User: The target is a cupin type-2 domain-containing protein from Solirubrobacterales: MHDLWLPGGVRTEIRLTGEDTAGAFTLLVDEAPPGWELPPHRHLVESETIHVTGGTMWLALGGEDERMEVPAGSTVHLPPGLLHAGGTAGDEPLERVVIFSPAGIEEFFAAIGQESQDAQIDGPELLRLAGEYGWEFS

The starting minibinder is: GIRRKLRRTVRELLRRGWLVSIIFTDDPERAKRAAEKIFPEALAINLDPGPSLEEVLERIRRRPRPGRAFVFGDWRRVQ

The two are predicted to dock like this:
């Protein structure tokens, strides 16, 4: 499985695809640098389960500015429709195992991902693709 | 509110060395009961309805060491 670089410098490895799991889930591992964050959004299709394996993730729910920390060893399950934001807390890289269920997110990530860390995607194009794949940004 | 209770509960568990899983679902009480069955040694908490933070801390104090904790919430109530 090739490494993909997602916006914000997130190195992503898809370890199990929908083909591997008969459509049940996609499993990936990723690494995000300090300072990475994803603005408030919700997944209209998939649940997202995040297990932190290194560093600390911050998480905010419901559009609230207040953040909680989710350090290595901890897990969060986010069902479809729940508004959340998250990112790398502190100065260490954030490392995670992430499961999306049902499978299919790998098609979105392939559409927005790059094989080079320095590659960029146009912001309006990112938002258009996100909408096509059931991501709703606030 | 419930989001503050979540943040405080998770923070106190983490400060005391617990491994925390946070699960938002449409039926947190059913999920809690399932976790209790599968992981009988774990601390399983439904945020609402459920124990106050003070009651959670008392349950933690009764344990000889930290272990695995599950915190469940209704995803519609935490938005």
């Amino acid at each position: 499985m090739h490494d993909l670089w997602l916006p914000g410098g997130v190195r992503t490895e898809i370890r199990l695809t929908g083909e591997d799991t008969a459509g049940a889930f996609t499993l990936l591992v990723d690494e995000a640098p300090p300072g990475w964050e994803l603005p408030p959004h919700r997944h209209l299709v998939e649940s997202e389960t995040i297990h932190v394996t290194g560093g600390t993730m911050w998480l905010a729910l419901g559009g609230e500015d207040e953040r909680m920390e989710v350090p290595a060893g901890s897990t969060v399950h986010l069902p479809p429709g729940l508004l959340h934001a998250g990112g790398t807390a502190g100065d260490e890289p954030l490392e995670r195992v992430v499961i999306f269920s049902p499978a299919g997110i790998e098609e979105f990530f392939a559409a927005i991902g790059q094989e080079s860390q320095d590659a960029q995607i146009d912001g309006p194009e990112l938002l258009r693709l996100a909408g096509e794949y059931g991501w709703e940004f606030s | 509110g419930i989001r503050r209770k979540l943040r405080r509960t998770v923070r106190e568990l983490l400060r005391r060395g617990w491994l925390v899983s946070i699960i938002f679902t449409d039926d947190p009480e059913r999920a809690k009961r399932a976790a209790e069955k599968i992981f009988p040694e774990a601390l399983a908490i439904n945020l609402d309805p459920g124990p106050s933070l003070e009651e959670v801390l008392e349950r933690i104090r009764r344990r000889p060491r930290p272990g695995r904790a599950f915190v469940f919430g209704d995803w519609r109530r935490v938005q």

Where do they meet?

Reply: Along a target strand around T75 and H77, which pairs with the binder's first strand through backbone hydrogen bonds. The binder's first helix lies over target M68, beside the acidic E64 and E66, and its C-terminal loop reaches target P79 to L83. All structures and changes in binding here are computed, with nothing measured. Each variant makes replacements in the binder and is compared with the reference, the best design so far.

User: What happens with R3S, L14S, L19A and I23V?

Reply: This variant is a poorer predicted binder. R3, on the first helix, rests against target L61 and forms a salt bridge with E64, whereas serine offers only a hydrogen bond to E64. S14 still meets target P71, but the shortened strand residues A19 and V23 only graze target G73 and H77. Smaller side chains probably cover too little of the site. The starting design remains the reference.

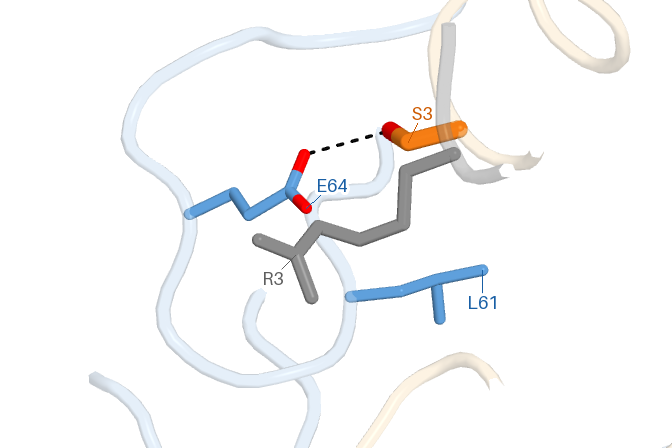
R3S beside target L61 and E64, with the old side chain gray, the new one orange and target residues blue. Each close-up shows one of several predicted models, with close polar atoms joined by dashes; some don't hold up in repeat predictions, and the text doesn't count them.

User: And R7T, V20Q, I23Q and W75L?

Reply: The predicted effect is strongly negative, and no reliable binding arrangement emerges. In the reference, R7 pairs with target E64, V20 and I23 belong to the pairing strand, and W75 covers target P79, G81 and L82. Threonine lacks arginine's charge and leucine lacks tryptophan's broad ring, but the cause cannot be singled out.

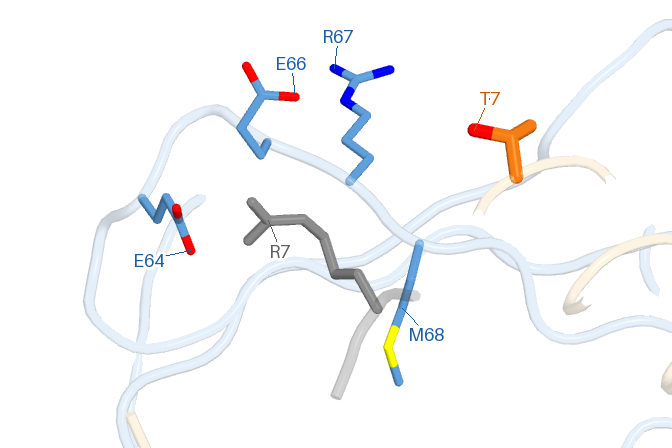
R7T overlaid on the reference pose, near target E64, E66, R67 and M68.

User: What about L14G, W75E and V78L?

Reply: They come out far behind in the prediction, with the binder's placement uncertain. Glycine removes the side chain that meets target P71 and tends to loosen helices. Glutamate puts a charge where W75 covers a largely nonpolar patch, and V78L enlarges a loop residue touching target L61. Any of these could contribute.

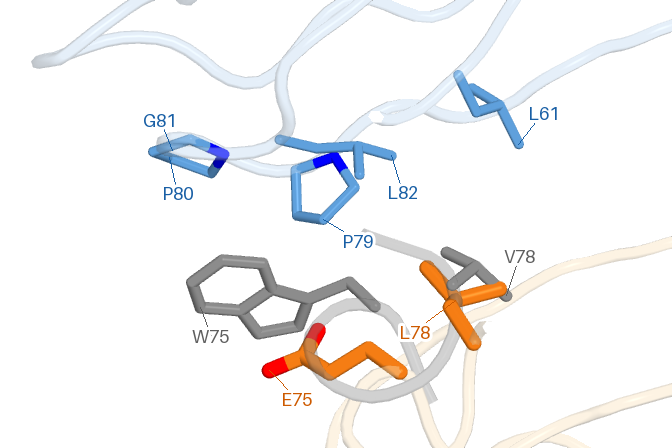
W75E and V78L overlaid on the reference pose, near target L61, P79 and L82.

User: How do L6V, I38L and Q79N fare?

Reply: Together they are predicted to strengthen binding, and this variant becomes the reference. V6 keeps leucine's contact with target M68, and position 38, in the second helix, has no lasting target contact either way. At the C-terminus, Q79 touches target L82 and hydrogen-bonds to the L83 backbone. N79 does both and adds a bond to the G81 backbone, while binder V78 gains contact with L82. The shorter amide may fit this target loop better, though its effect is not isolated.

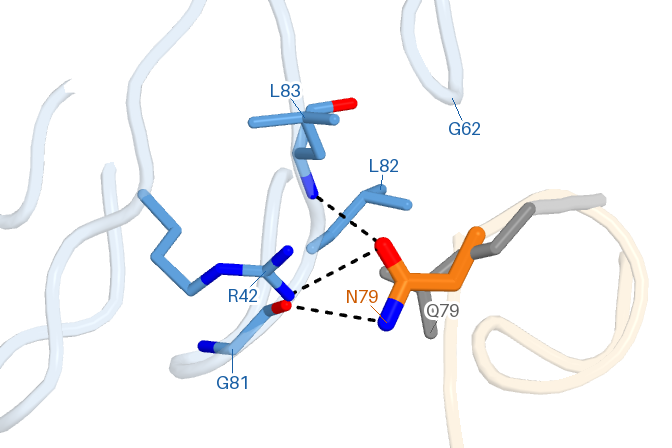
Q79N beside target G81, L82 and L83.

User: What do V6M, R7K, F24L and N79K do?

Reply: They make a much poorer predicted binder. On the strand, F24 sits among target L61, L78, P79 and L82, and the smaller leucine no longer reaches L78. K79 gives up all of asparagine's steady contacts. M6 still meets target M68, while K7 forms its salt bridge with E66 in place of E64. The losses at 24 and 79 are plausible causes.

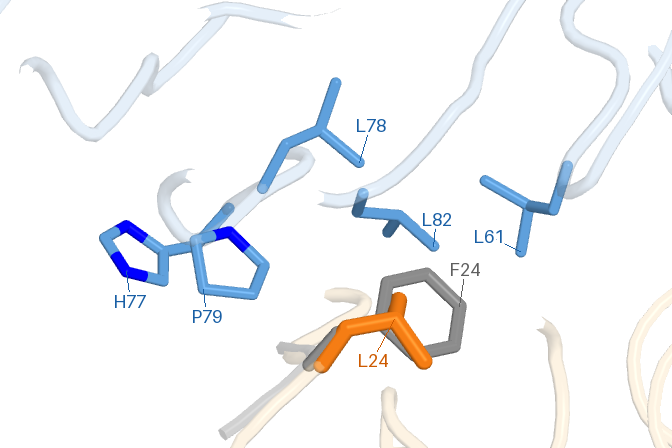
F24L among target L61, H77, L78, P79 and L82.

User: And R3H, I23D and F24Y?

Reply: This set is predicted to be very harmful, and the model cannot place the binder with confidence. Histidine is shorter than R3 and mostly uncharged, so it is a weak partner for target E64. Aspartate favors strands less than I23, which rests on target H77, and tyrosine brings a hydroxyl into F24's nonpolar surroundings. These explanations are only inferences.

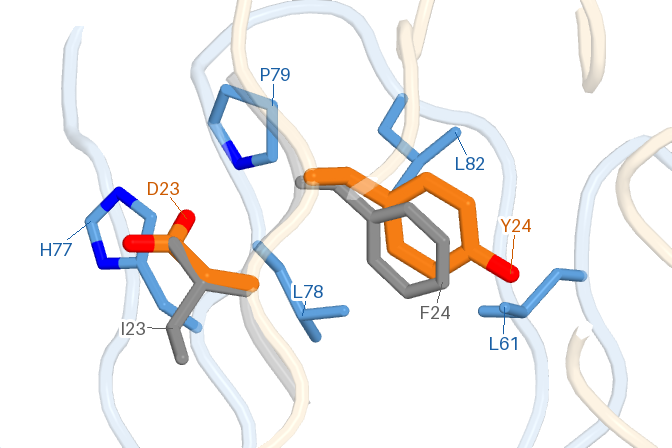
F24Y and I23D near target L61, H77, L78, P79 and L82.

User: What comes of R7T, V20T and N79D?

Reply: Predicted binding weakens sharply, again without a dependable pose. T7 cannot reproduce the salt bridge to target E64. V20T makes a strand position more polar, although V20 bonds to target S74 and T75 through its backbone. Aspartate resembles N79 in shape but lacks the amide that can donate hydrogen bonds to backbone carbonyls, which may matter at target G81 and L83.

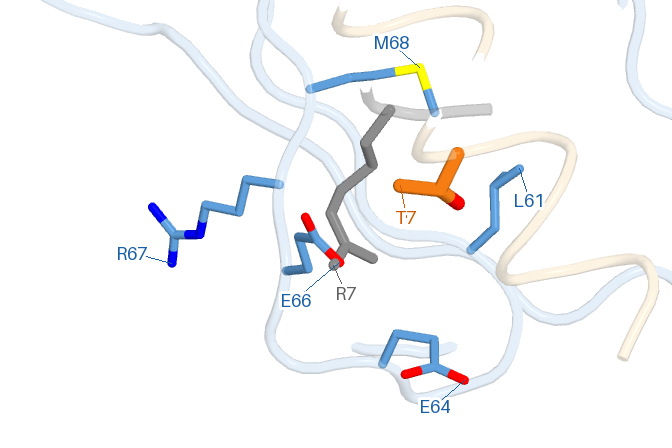
R7T near target E64, E66 and M68.

User: What about R3D, R7K, L14Q and S21E?

Reply: The variant falls far behind in the prediction. D3 sets a negative charge near target E64, turning a likely attraction into repulsion, and K7 touches E66 and M68 without a salt bridge. Q14 gains a hydrogen bond to the target E69 backbone, and E21 bonds to T75, which serine only brushes. However, binder V20 loses its backbone pairing with T75, and F24 loses target L78. The new bonds apparently do not compensate.

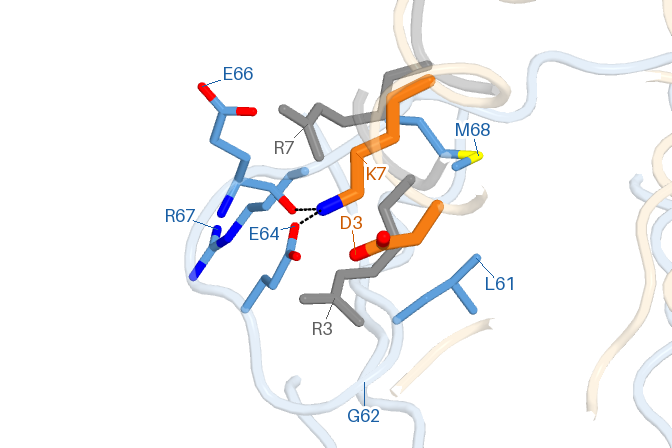
R7K and R3D near target L61, E64, E66 and M68.

User: And W18F, L19T, R30G and R63E?

Reply: The predicted effect is positive, so this becomes the reference. Positions 18, 30 and 63 make no steady target contact before or after. L19, on the first strand, lies against target G73, while T19 only skims G73 and S74. The contacts do not explain the gain, which might arise within the binder's own fold.

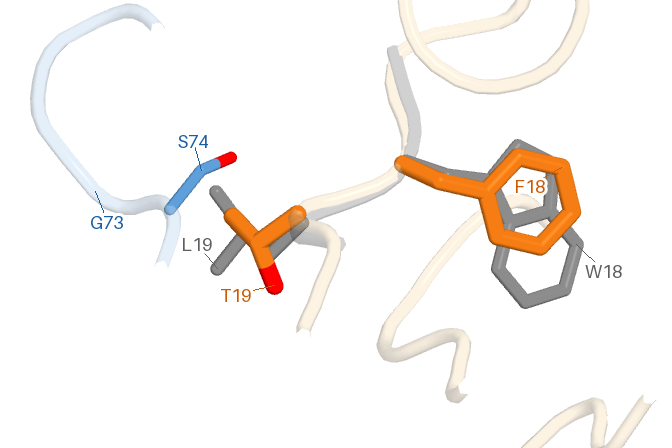
L19T and W18F near target G73 and S74.

User: How about V6T, L14I and N79Y?

Reply: They are predicted to weaken binding greatly. T6, a polar counterpart of valine, scarcely reaches target M68, while I14 retains P71. The bulky Y79 keeps target L82 and the bond to L83 but loses the bond to G81. The binder also shifts, separating V10 from target M68, R7 from its salt bridge with E64, and F24 from L78. The damage thus seems to spread beyond the replaced positions.

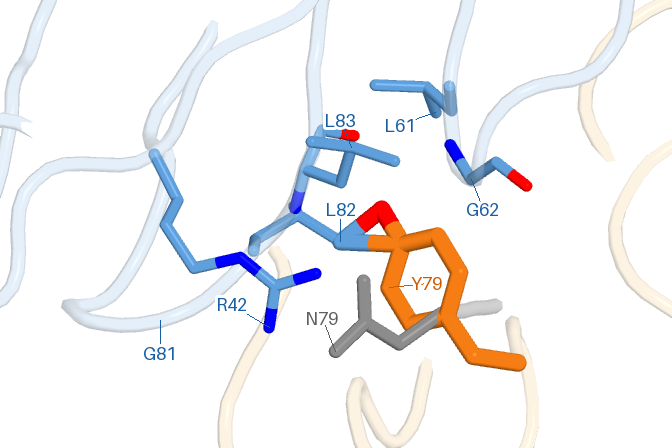
N79Y beside target G81, L82 and L83.

User: What happens with V6A, V10Y and F24W?

Reply: The result is a far poorer predicted binder. V6 and V10 both rest on target M68. Alanine loses that contact, while Y10 keeps it, adds V70 and hydrogen-bonds to S74. W24, despite its size, loses target L78. Binder V20 also loses its bond to target S74, and I22 its contact with V76, suggesting that the larger rings disturb the strand's fit.

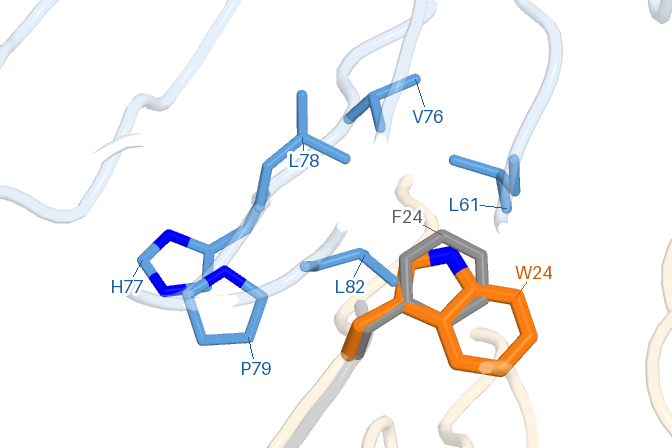
F24W among target L61, H77, L78, P79 and L82.

User: And S21I, I23E, F24I and W75Y?

Reply: Their predicted effect is heavily negative. I21 gains contact with target H77, but E23 barely reaches it. I24 retains only target P79 and L82, losing L61, L78 and the backbone pairing with H77. Y75 holds none of tryptophan's contacts steadily. The binder settles into a different position, perhaps because both aromatic contacts around target P79 are eroded at once.

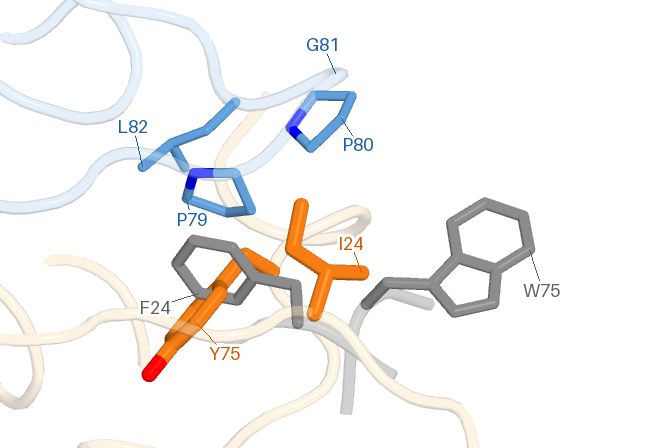
F24I and W75Y near target P79 to L82, with the old binder overlaid on the new pose.

User: What do L14K, I22V and I23K give?

Reply: They are predicted to do substantial harm, leaving no trustworthy arrangement. In the reference, I22 pairs with target T75 and H77 through its backbone and leans on V76, where valine would offer less bulk. The lysines put charges where nonpolar side chains meet target P71 and H77. Which replacement matters most is unclear.

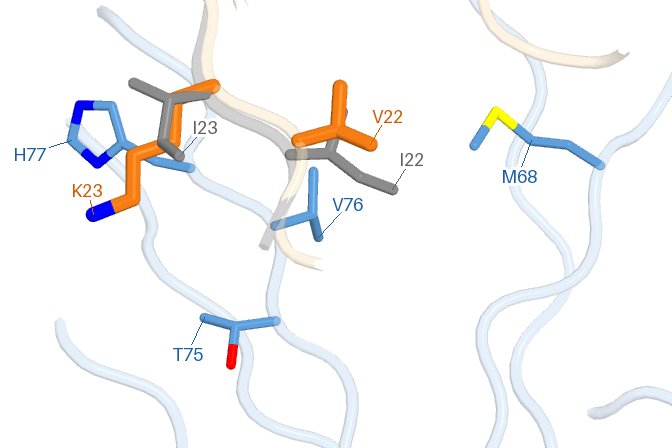
I22V and I23K overlaid on the reference pose, near target M68, T75, V76 and H77.

User: What about R11K, L14N and E41D?

Reply: This variant comes out ahead in the prediction and becomes the reference. Positions 11 and 41 keep their charges and have no persistent target contact. On the first helix, N14 preserves leucine's contact with target P71 and adds a hydrogen bond to the E69 backbone. That combination may explain the gain. Q14 makes such a bond in a much poorer variant, so the bond alone guarantees nothing.

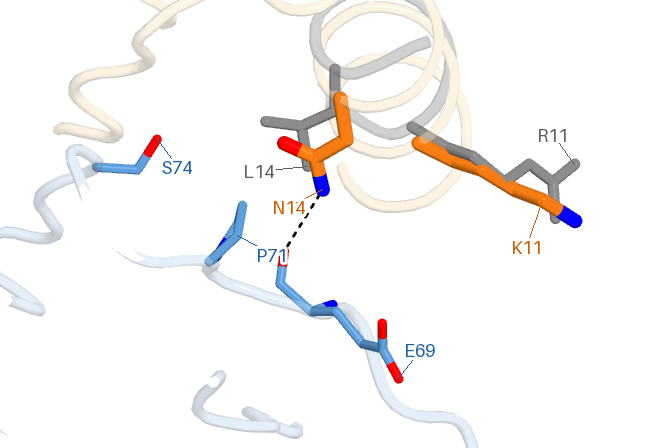
L14N and R11K, with target E69, P71 and S74.

User: And V10H, N14I and F24Y?

Reply: Predicted binding is much weaker. H10 trades valine's contact with target M68 for a hydrogen bond to S74. I14 keeps target P71 but cannot make asparagine's side-chain bond to E69. Y24 loses target L78, as leucine, tryptophan and isoleucine do. Binder V6 also leaves M68, and R3 loses its salt bridge, so the helix appears less well seated.

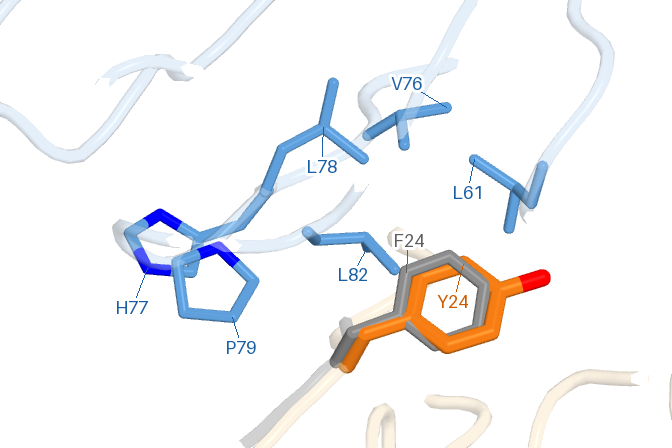
F24Y among target L61, H77, L78, P79 and L82.

User: How do R7N, V10F and S21A fare?

Reply: They finish well behind in the prediction. N7 still touches target E66 and M68, but a hydrogen bond to E66 replaces the E64 salt bridge. F10 spreads from target M68 onto E69, V70, P71 and S74, while A21, like serine, only brushes T75. The lost charge or crowding by the ring may outweigh the added contact.

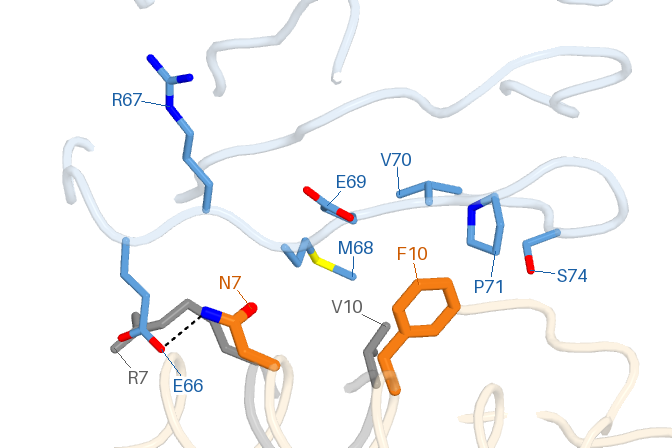
R7N and V10F near target E66, M68, V70, P71 and S74.

User: What happens with R3W, N14D and T19S?

Reply: The predicted effect is strongly negative. W3 covers target L59, A60, L61, E64 and M68 and bonds to the E66 backbone, but cannot form arginine's salt bridge. Binder R7 also switches from E64 to E66. D14 keeps target P71 but loses the E69 bond, and S19 only grazes G73, which T19 contacts in the current reference. Broader coverage apparently does not repay the lost polar interactions.

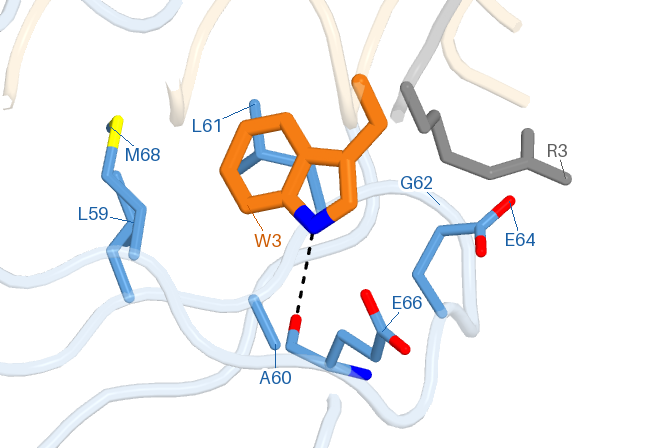
R3W near target L59, A60, L61, E64, E66 and M68.

User: Which design is best overall?

Reply: The one combining L6V, I38L and Q79N with W18F, L19T, R30G and R63E, then R11K, L14N and E41D. It is a far better predicted binder than the start, with a confidently modelled interface.

Its sequence is: GIRRKVRRTVKELNRRGFTVSIIFTDDPEGAKRAAEKLFPDALAINLDPGPSLEEVLERIRREPRPGRAFVFGDWRRVN

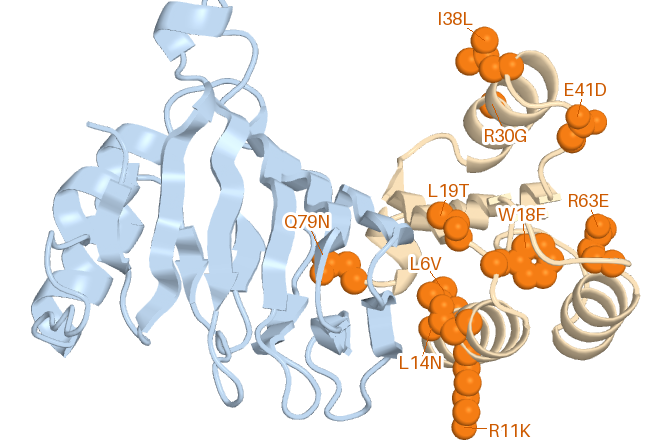
The final complex, with the target pale blue, the binder pale orange and side chains that differ from the start as orange spheres.

User: What does this target want from a binder?

Reply: The predictions favor a strand at binder positions 20 to 24 that pairs with target T75 and H77, with isoleucines at 22 and 23 against V76 and H77. They favor phenylalanine at 24, reaching target L78, and tryptophan at 75, covering P79 to L82. On the helix, they favor arginines at 3 and 7 for target E64 and compact nonpolar residues at 6 and 10 for M68. Asparagines at 14 and 79 suit the exposed target backbone at E69 and at G81 and L83.

The predictions argue against losing either arginine, placing an acid near target E64, charging position 23, enlarging position 10 or replacing either aromatic anchor. Because replacements always come in groups here, these preferences are inferred from patterns across variants.